# Mutating a nanobody against Chlorobium acylphosphatase

The target was acylphosphatase from Chlorobium sp., a small enzyme that hydrolyzes acyl phosphates.

Target sequence: MTKRVRLHVSGLVQGVGFRKLIERVACGHSLDGWVRNQPDGRVEIEAQVPAKDVEELLKKAGCGSSMSQVTEIKITDLLPDEKQKGLTIRF

Starting nanobody: QVQLVESGGGLVQAGGSLRLSCAASGSIFGILIMGWYRQAPGKERELVAAIYTDGSTDYADSVKGRFTISRDNAKNTVYLQMNSLKPEDTAVYYCNFKQFDRSSNHLRVDNYWGKGTPVTVSS

Structure prediction before any mutation:
């Protein structure tokens, strides 16, 4: 069963390799979607994954990259989108 | 409150070894990731190694093959065995525990940090 979620990641998360971390997670977990920096300092992720992998995505994102410090992730459930393939970094 | 106490730092010659320990006081519940970070003078703090509750590990490329992270769940303690030390490993080493608080629409990450233990590697 596929789930689609929107994540807003707070903390020290821009300019610290966080989006690259999410790209690596996507390669390992059949993750489709995108990731981008927000003007307010957060990182926004839209992810479509098998439902069993949602918690693993949250664990990896919460751990963060080498130089990041994640403090909070807000999670919004979305309807699945059959057209979404692979993960991209959006600007 | 959880408090972290590091030990095992010091002065060592290049090629030598040190073993860092970090113990948590109090009870810890939920998901816990244990790790070591370091900060050299004039540089930003960086991850050295992390160990997850499932036993999987991550290492910085600069320490792979030389450093080994392990944990003792009965003692709430994380270890870093540092072998083949180089002058560029000189830094203050900080232990870090992450506790996750998960709800249906929210994940909070509580970070606990030690005070740091200095490691100096002389040539």
């Amino acid at each position: 069963m596929t789930k689609r979620v929107r994540l807003h990641v707070s903390g020290l998360v821009q300019g610290v390799g966080f989006r690259k971390l999410i790209e690596r997670v996507a390669c390992g977990h059949s993750l489709d979607g995108w990731v981008r920096n927000q003007p307010d300092g957060r990182v926004e992720i839209e992810a479509q994954v098998p439902a069993k992998d949602v918690e693993e995505l949250l664990k990896k994102a919460g751990c963060g990259s080498s130089m990041s410090q994640v403090t909070e992730i807000k999670i919004t459930d979305l309807l699945p989108d059959e057209k979404q393939k692979g993960l991209t970094i959006r600007f | 409150q959880v408090q972290l106490v590091e030990s095992g730092g010091g002065l060592v010659q290049a090629g030598g070894s040190l073993r860092l320990s970090c113990a948590a006081s109090g009870s810890i519940f939920g998901i816990l990731i244990m790790g070591w970070y370091r900060q050299a003078p004039g540089k930003e703090r960086e991850l050295v190694a992390a160990i997850y509750t499932d036993g999987s590990t991550d290492y910085a490329d600069s320490v792979k093959g030389r450093f080994t992270i392990s944990r003792d769940n009965a003692k709430n303690t994380v270890y870093l065995q540092m072998n083949s030390l180089k002058p560029e490993d000189t830094a203050v080493y900080y232990c870090n525990f992450k506790q996750f608080d998960r709800s249906s629409n929210h994940l909070r990450v509580d970070n606990y940090w030690g005070k740091g233990t200095p490691v100096t590697v002389s040539s």

The site comprised a helical stretch of the target from E55 to C63, a loop carrying S66, and a strand from Q69 to I75. The nanobody's CDR3 ran along that strand, making backbone hydrogen bonds, while all three CDR loops touched the helix. Numbering is sequential along each chain, rather than following an antibody scheme.

Every structure and change in binding here was computed, and none was measured. Each mutant was built on the running best and compared with it, and mutations were kept only where noted. Mutated residues always belong to the nanobody.

## F100->V, N105->G and H106->T

In CDR3, F100 lay against target K59 and G62, N105 shared a backbone hydrogen bond with target I75, and H106 hydrogen-bonded to target E72. The combination was predicted to be harmful. No reliable binding pose emerged, leaving the cause unclear.

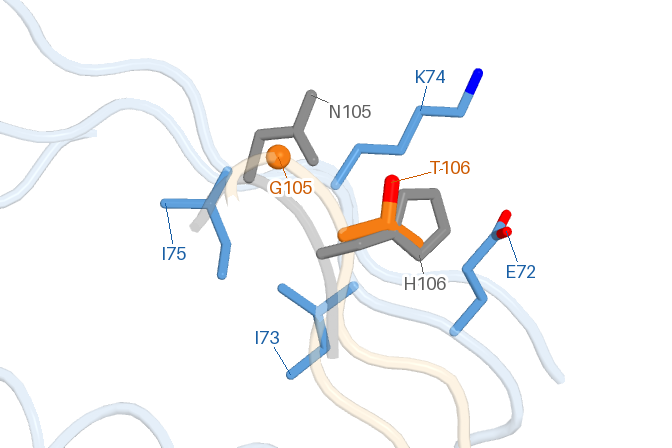
H106->T and N105->G beside target E72 to I75, with old side chains gray, new ones orange and target residues blue. Dashes in these pictures mark polar contacts in a single prediction; the discussion ignores those that don't recur across predictions.

## Y52->F and L107->F

Y52 in CDR2 touched target C63. L107 in CDR3 nestled against target L58 and I73, bonding to the latter's backbone. This mutant ranked lower and could not be placed with confidence. A ring may have fitted poorly at 107, although Y52 also lost its hydroxyl.

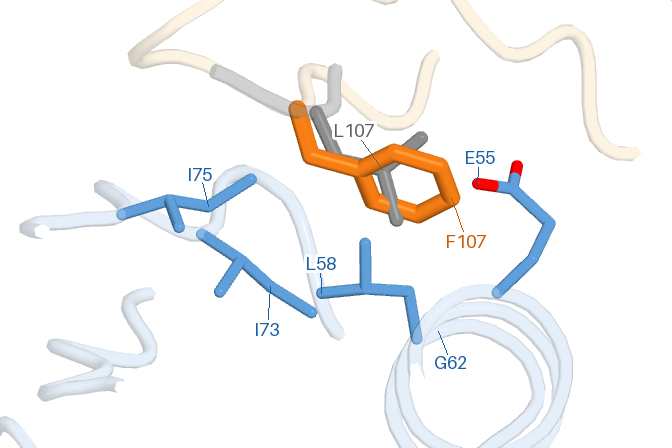
L107->F near target L58, I73 and I75.

## L32->I and S104->Y

L32 in CDR1 had no consistent target contact, and S104 in CDR3 only grazed target I75. The pair was expected to enhance affinity and became the running best. I32 still made no lasting contact, but the longer Y104 reached target D77 with a hydrogen bond, a plausible though unisolated contributor. Nearby, Y52 gained contact with target K59, and the nanobody's R102 slipped off target L58.

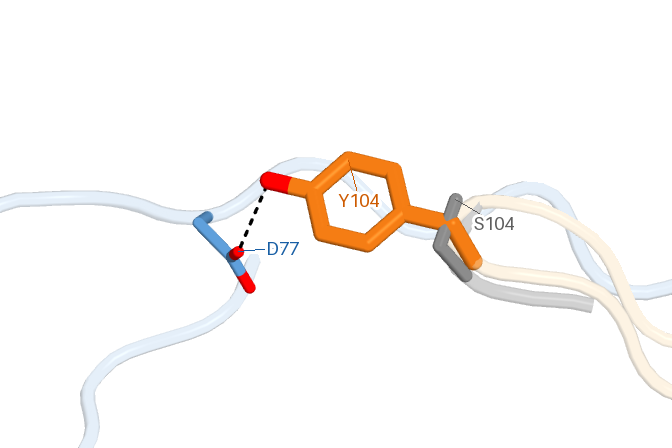
S104->Y with target D77.

## F100->N and R102->N

F100 covered target K59 and G62, while R102, also in CDR3, formed a salt bridge with target E55. Two asparagines were predicted to be very harmful. The pose became uncertain, perhaps because a neutral amide could not replace the charge pair.

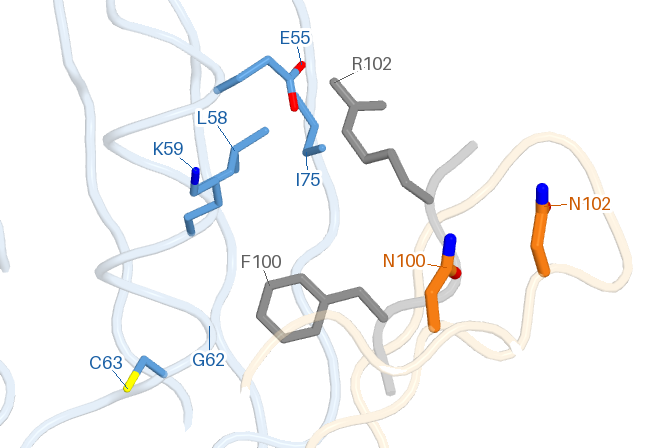
F100->N and R102->N laid onto the earlier pose, near target E55, K59 and G62.

## Y52->Q, F100->W and L107->D

Y52 and F100 both leaned on target K59, and L107 sat against target L58 and I73. The mutant ranked far lower, with no dependable pose. Placing a carboxylate against hydrophobic side chains is usually costly, making D107 one suspect.

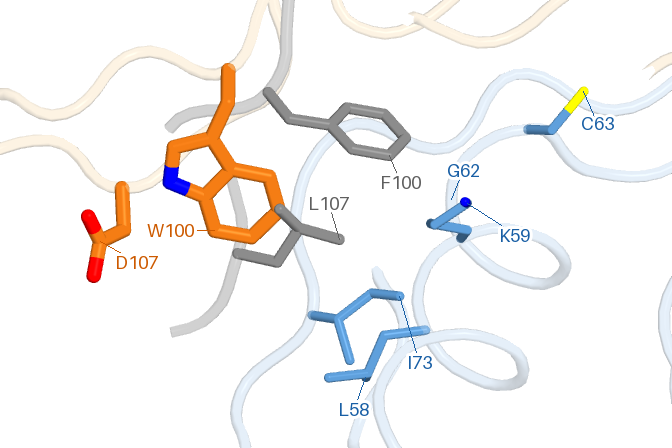
L107->D and F100->W laid onto the earlier pose, near target L58, K59 and I73.

## Y52->R

Replacing the tyrosine that rested on target K59 was predicted to be harmless, with no real gain. R52 found no steady partner. The nanobody also lost D58's salt bridge to target K60 and N111's hydrogen bond to the target V70 backbone, suggesting that neither was essential.

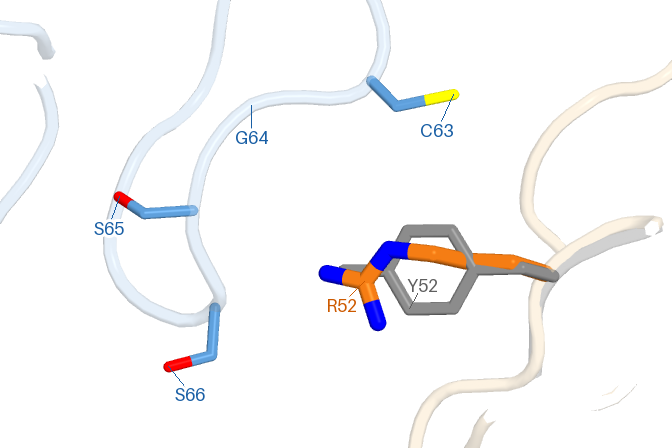
Y52->R near target C63 to S66, with the old binder laid onto the new pose.

## F100->E and R102->A

These mutations removed the ring over target K59 and G62 and the arginine paired with target E55. Affinity was expected to fall sharply, and no convincing pose remained. As before, losing R102's positive charge was a possible cause, entangled with a change at 100.

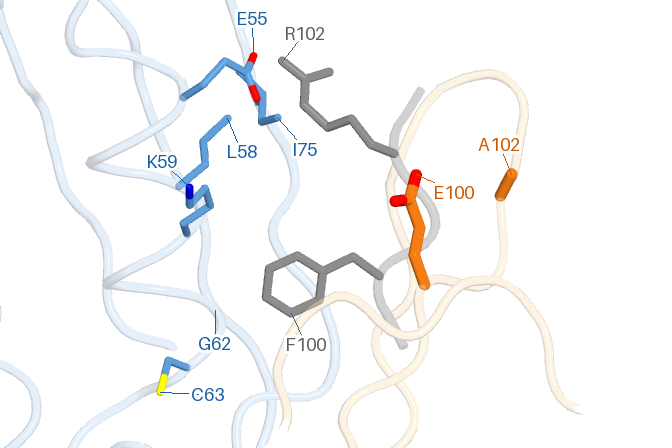
F100->E and R102->A laid onto the earlier pose, near target E55, K59 and G62.

## Y52->K and D58->E

In CDR2, Y52 touched target K59 and D58 paired with target K60. The mutant ranked about level with the running best. K52 merely brushed target C63, E58 skimmed target S66, and N111's bond to target V70 disappeared. The original contacts again looked dispensable.

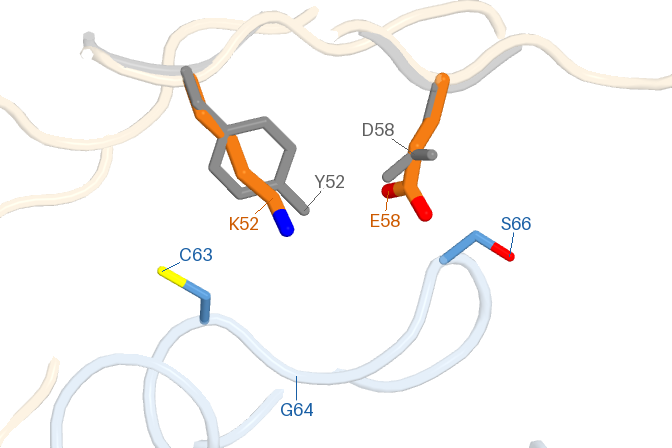
Y52->K and D58->E near target C63, G64 and S66, with the old binder laid onto the new pose.

## Y52->R and D58->Y

The same CDR2 residues, partners of target K59 and K60, became arginine and tyrosine. This was predicted to be very harmful, and the pose was unresolved. Since R52 alone had been tolerated even without the K60 salt bridge, the bulky Y58, or its pairing with R52, was the likelier problem.

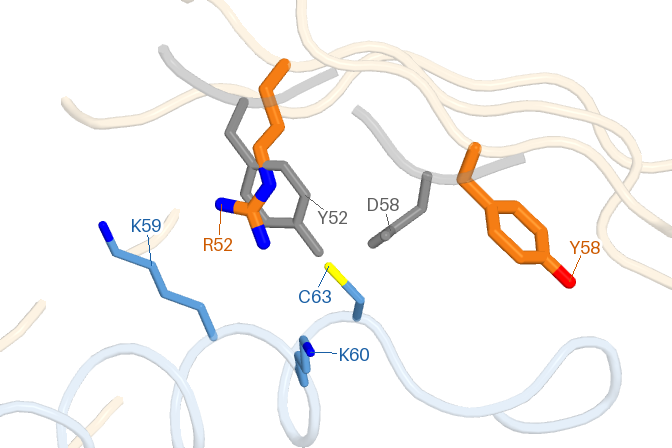
Y52->R and D58->Y near target K59, K60 and C63.

## H106->W, L107->Y and V109->D

These CDR3 residues lined the target strand: H106 at E72, L107 at I73 and neighboring L58, and V109 at V70 and T71. The mutant ranked far lower and lacked a trustworthy pose. Two large rings and a new charge may have disrupted the close backbone pairing.

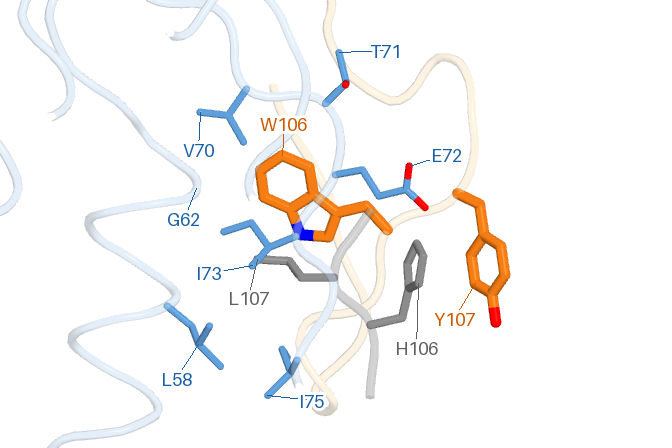
H106->W and L107->Y laid onto the earlier pose, near target L58, E72 and I73.

## Y52->E and N105->W

Y52 lay on target K59, and N105 held target I75 through its backbone. Affinity was expected to stay about the same. E52 formed a salt bridge with target K59 and V109 gained contact with target G62, but D58's bridge to target K60 was lost, perhaps offsetting them. W105 kept the backbone bond, which needs no particular side chain.

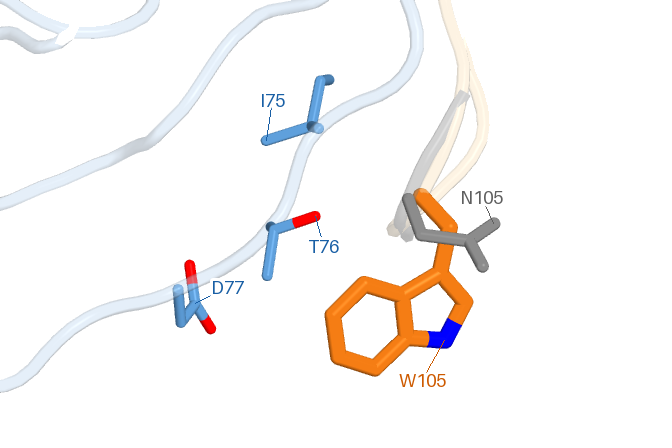
N105->W beside target I75, T76 and D77.

## V109->Y

V109 fitted against target V70 and T71 and shared a backbone hydrogen bond with T71. This single mutation was predicted to be very harmful. No credible pose was found, suggesting too little room for a ring where a compact, strand-favoring valine had sat.

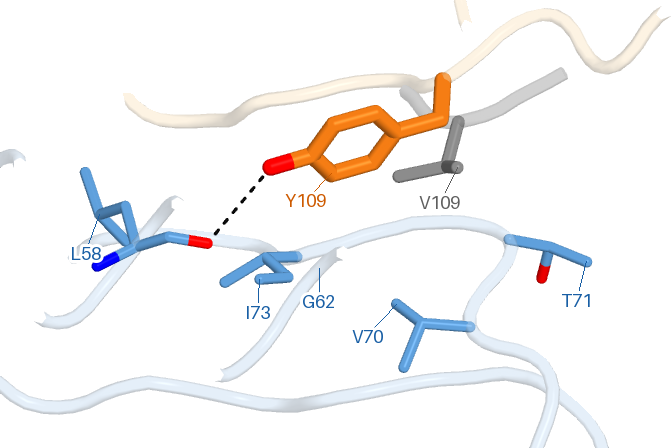
V109->Y among target L58, V70, T71 and I73.

## G30->N

G30 in CDR1 made no regular contact with the target. Asparagine there left the ranking essentially unchanged. It made none either, consistent with a position outside the interface.

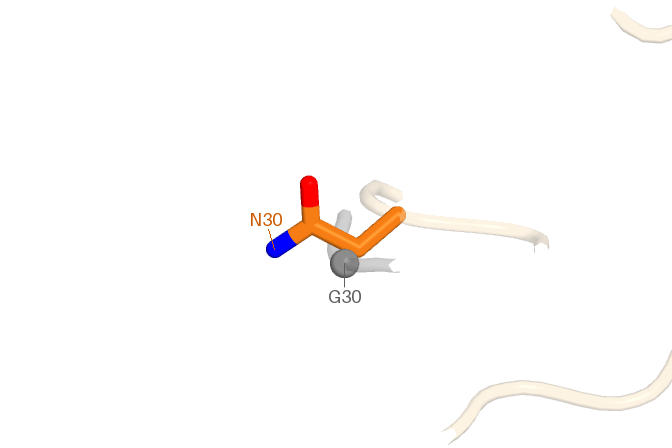
G30->N, with no target residue close enough to draw.

## I33->M

I33 in CDR1 rested against target C63. Methionine was predicted to be helpful and joined the running best. It kept that contact, while F100 gained one with target C63 and V109 with target G62. The flexible, unbranched side chain may have let the nanobody settle more closely onto the helix.

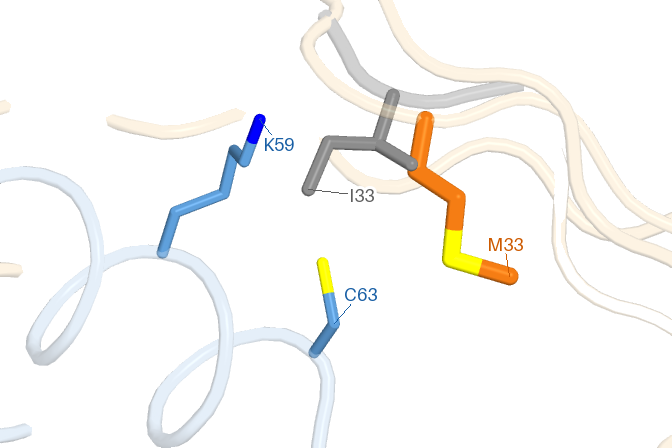
I33->M near target K59 and C63.

## T53->S and H106->S

T53 in CDR2 had no stable target contact, whereas H106 hydrogen-bonded to target E72 and touched K74. The pair was predicted to be harmless but no better. S53 stayed clear and S106 only skirted target E72 to I75, so the histidine's bond appeared expendable.

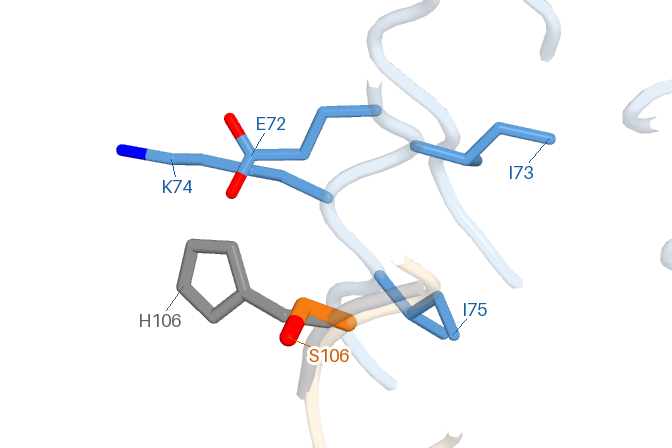
H106->S beside target E72 to I75.

## G30->N, F100->T and H106->S

G30 was away from the target, F100 covered target K59, G62 and C63, and H106 engaged target E72 and K74. The mutant ranked higher, and all three mutations were kept.

N30 and T100 had no persistent contacts, and S106 had only faint ones. Elsewhere, I32 reached target C63 and framework Y37 hydrogen-bonded to the target S66 backbone. L47's backbone bond to target S66 and D54's salt bridge to target K59 were lost. Smaller side chains may have allowed the nanobody to reseat, but no single mutation could be credited.

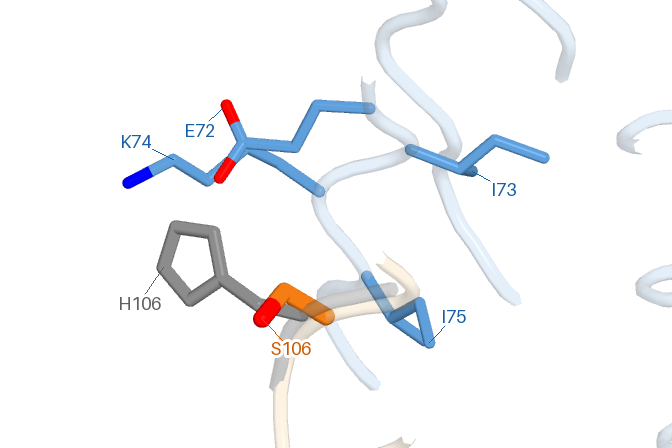
H106->S alongside target E72, I73, K74 and I75.

## Y52->W, N105->S and S106->R

Y52 touched target C63, N105 bonded to the target I75 backbone, and S106 lightly met the strand. The trio was expected to reduce affinity greatly. Yet W52 spread over target K59, K60 and C63, S105 kept the backbone bond, and R106 formed a salt bridge with target E72. Repulsion between R106 and nearby target K74, plus the loss of Y37's and L47's contacts with target S66, may have outweighed the gains.

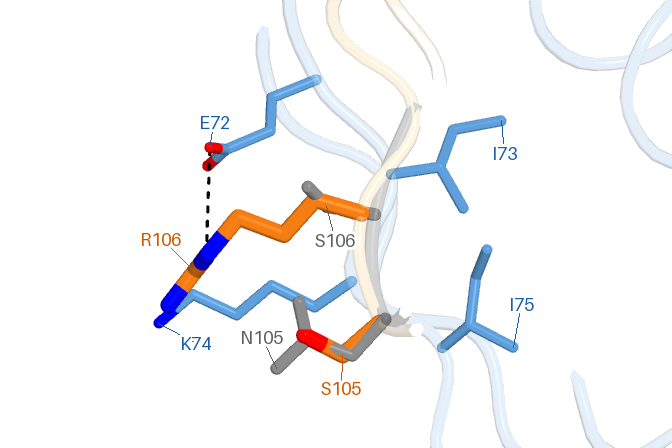
S106->R and N105->S beside target E72 to I75.

## I32->L, S106->N and L107->S

I32 now touched target K59 and C63, S106 grazed the strand, and L107 lay against target L58 and I73. This mutant ranked far lower and had no clear pose. Serine would leave that hydrophobic patch poorly covered, though the other mutations may have contributed.

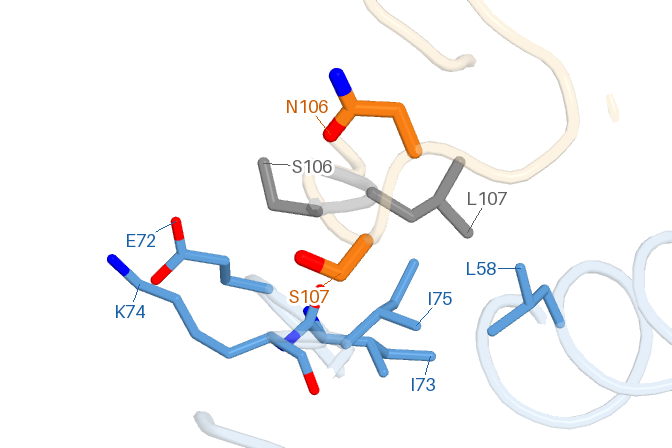
L107->S and S106->N laid onto the earlier pose, near target L58, E72 and I73.

## Y52->R and T53->S

Y52 contacted target C63, and T53 now hydrogen-bonded to target K59. The pair was predicted to be helpful and became the running best. R52 stayed on target C63, while S53 scarcely reached K59. I32 shifted from target K59 to G62, M33 regained C63, and V109 left G62. These contacts did not readily explain the gain. Both mutations had appeared in neutral mutants earlier, so context probably mattered.

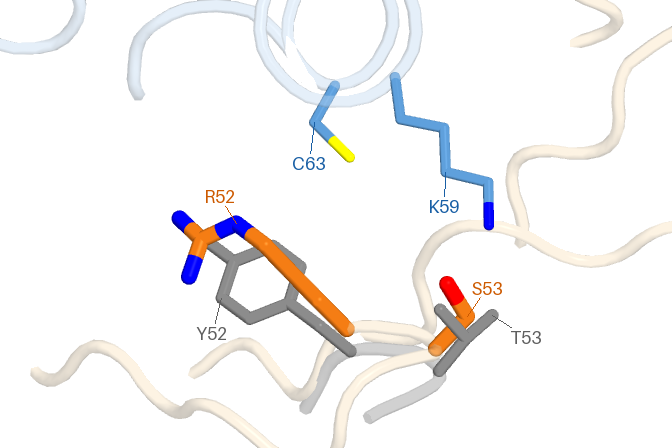
Y52->R and T53->S near target K59 and C63.

## What this target wants

That mutant was the best overall, ranking far higher than the start with a confidently modelled interface. It carried G30->N, L32->I, I33->M, Y52->R, T53->S, F100->T, S104->Y and H106->S.

Final nanobody: QVQLVESGGGLVQAGGSLRLSCAASGSIFNIIMMGWYRQAPGKERELVAAIRSDGSTDYADSVKGRFTISRDNAKNTVYLQMNSLKPEDTAVYYCNFKQTDRSYNSLRVDNYWGKGTPVTVSS

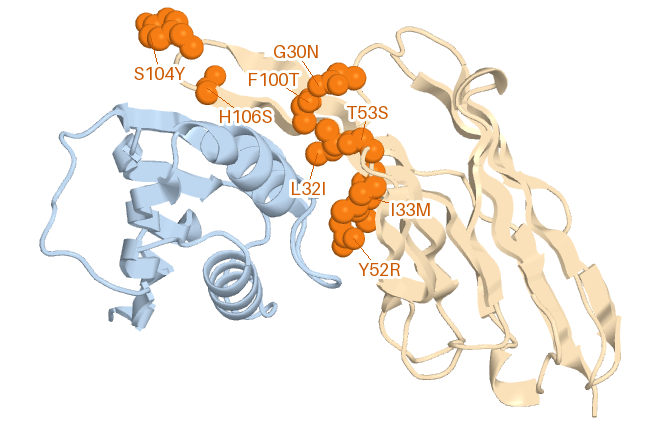
The final complex, with the target pale blue, the nanobody pale orange and side chains that differ from the start as orange spheres.

The predictions favored a CDR3 paired with the target strand, through backbone bonds from nanobody positions 105, 107 and 109 to target I75, I73 and T71. They favored leucine at 107 against target L58 and I73, compact valine at 109, and arginine at 102 opposite target E55. Only the valine was tested alone, but every mutant that replaced any of these three ranked lower.

Around target C63, the favored arrangement combined hydrophobic I32 and M33 with the long side chains of R52 and K98, while framework Y37 and L47 held target S66. Small polar residues sufficed at 100 and 106, and position 52 accepted several chemistries.

The predictions argued against rings or acids at 107 and 109, serine at 107, and removing the charge at 102. More tentatively, they disfavored tyrosine at 58 alongside R52, and a positive charge at 106 beside target K74.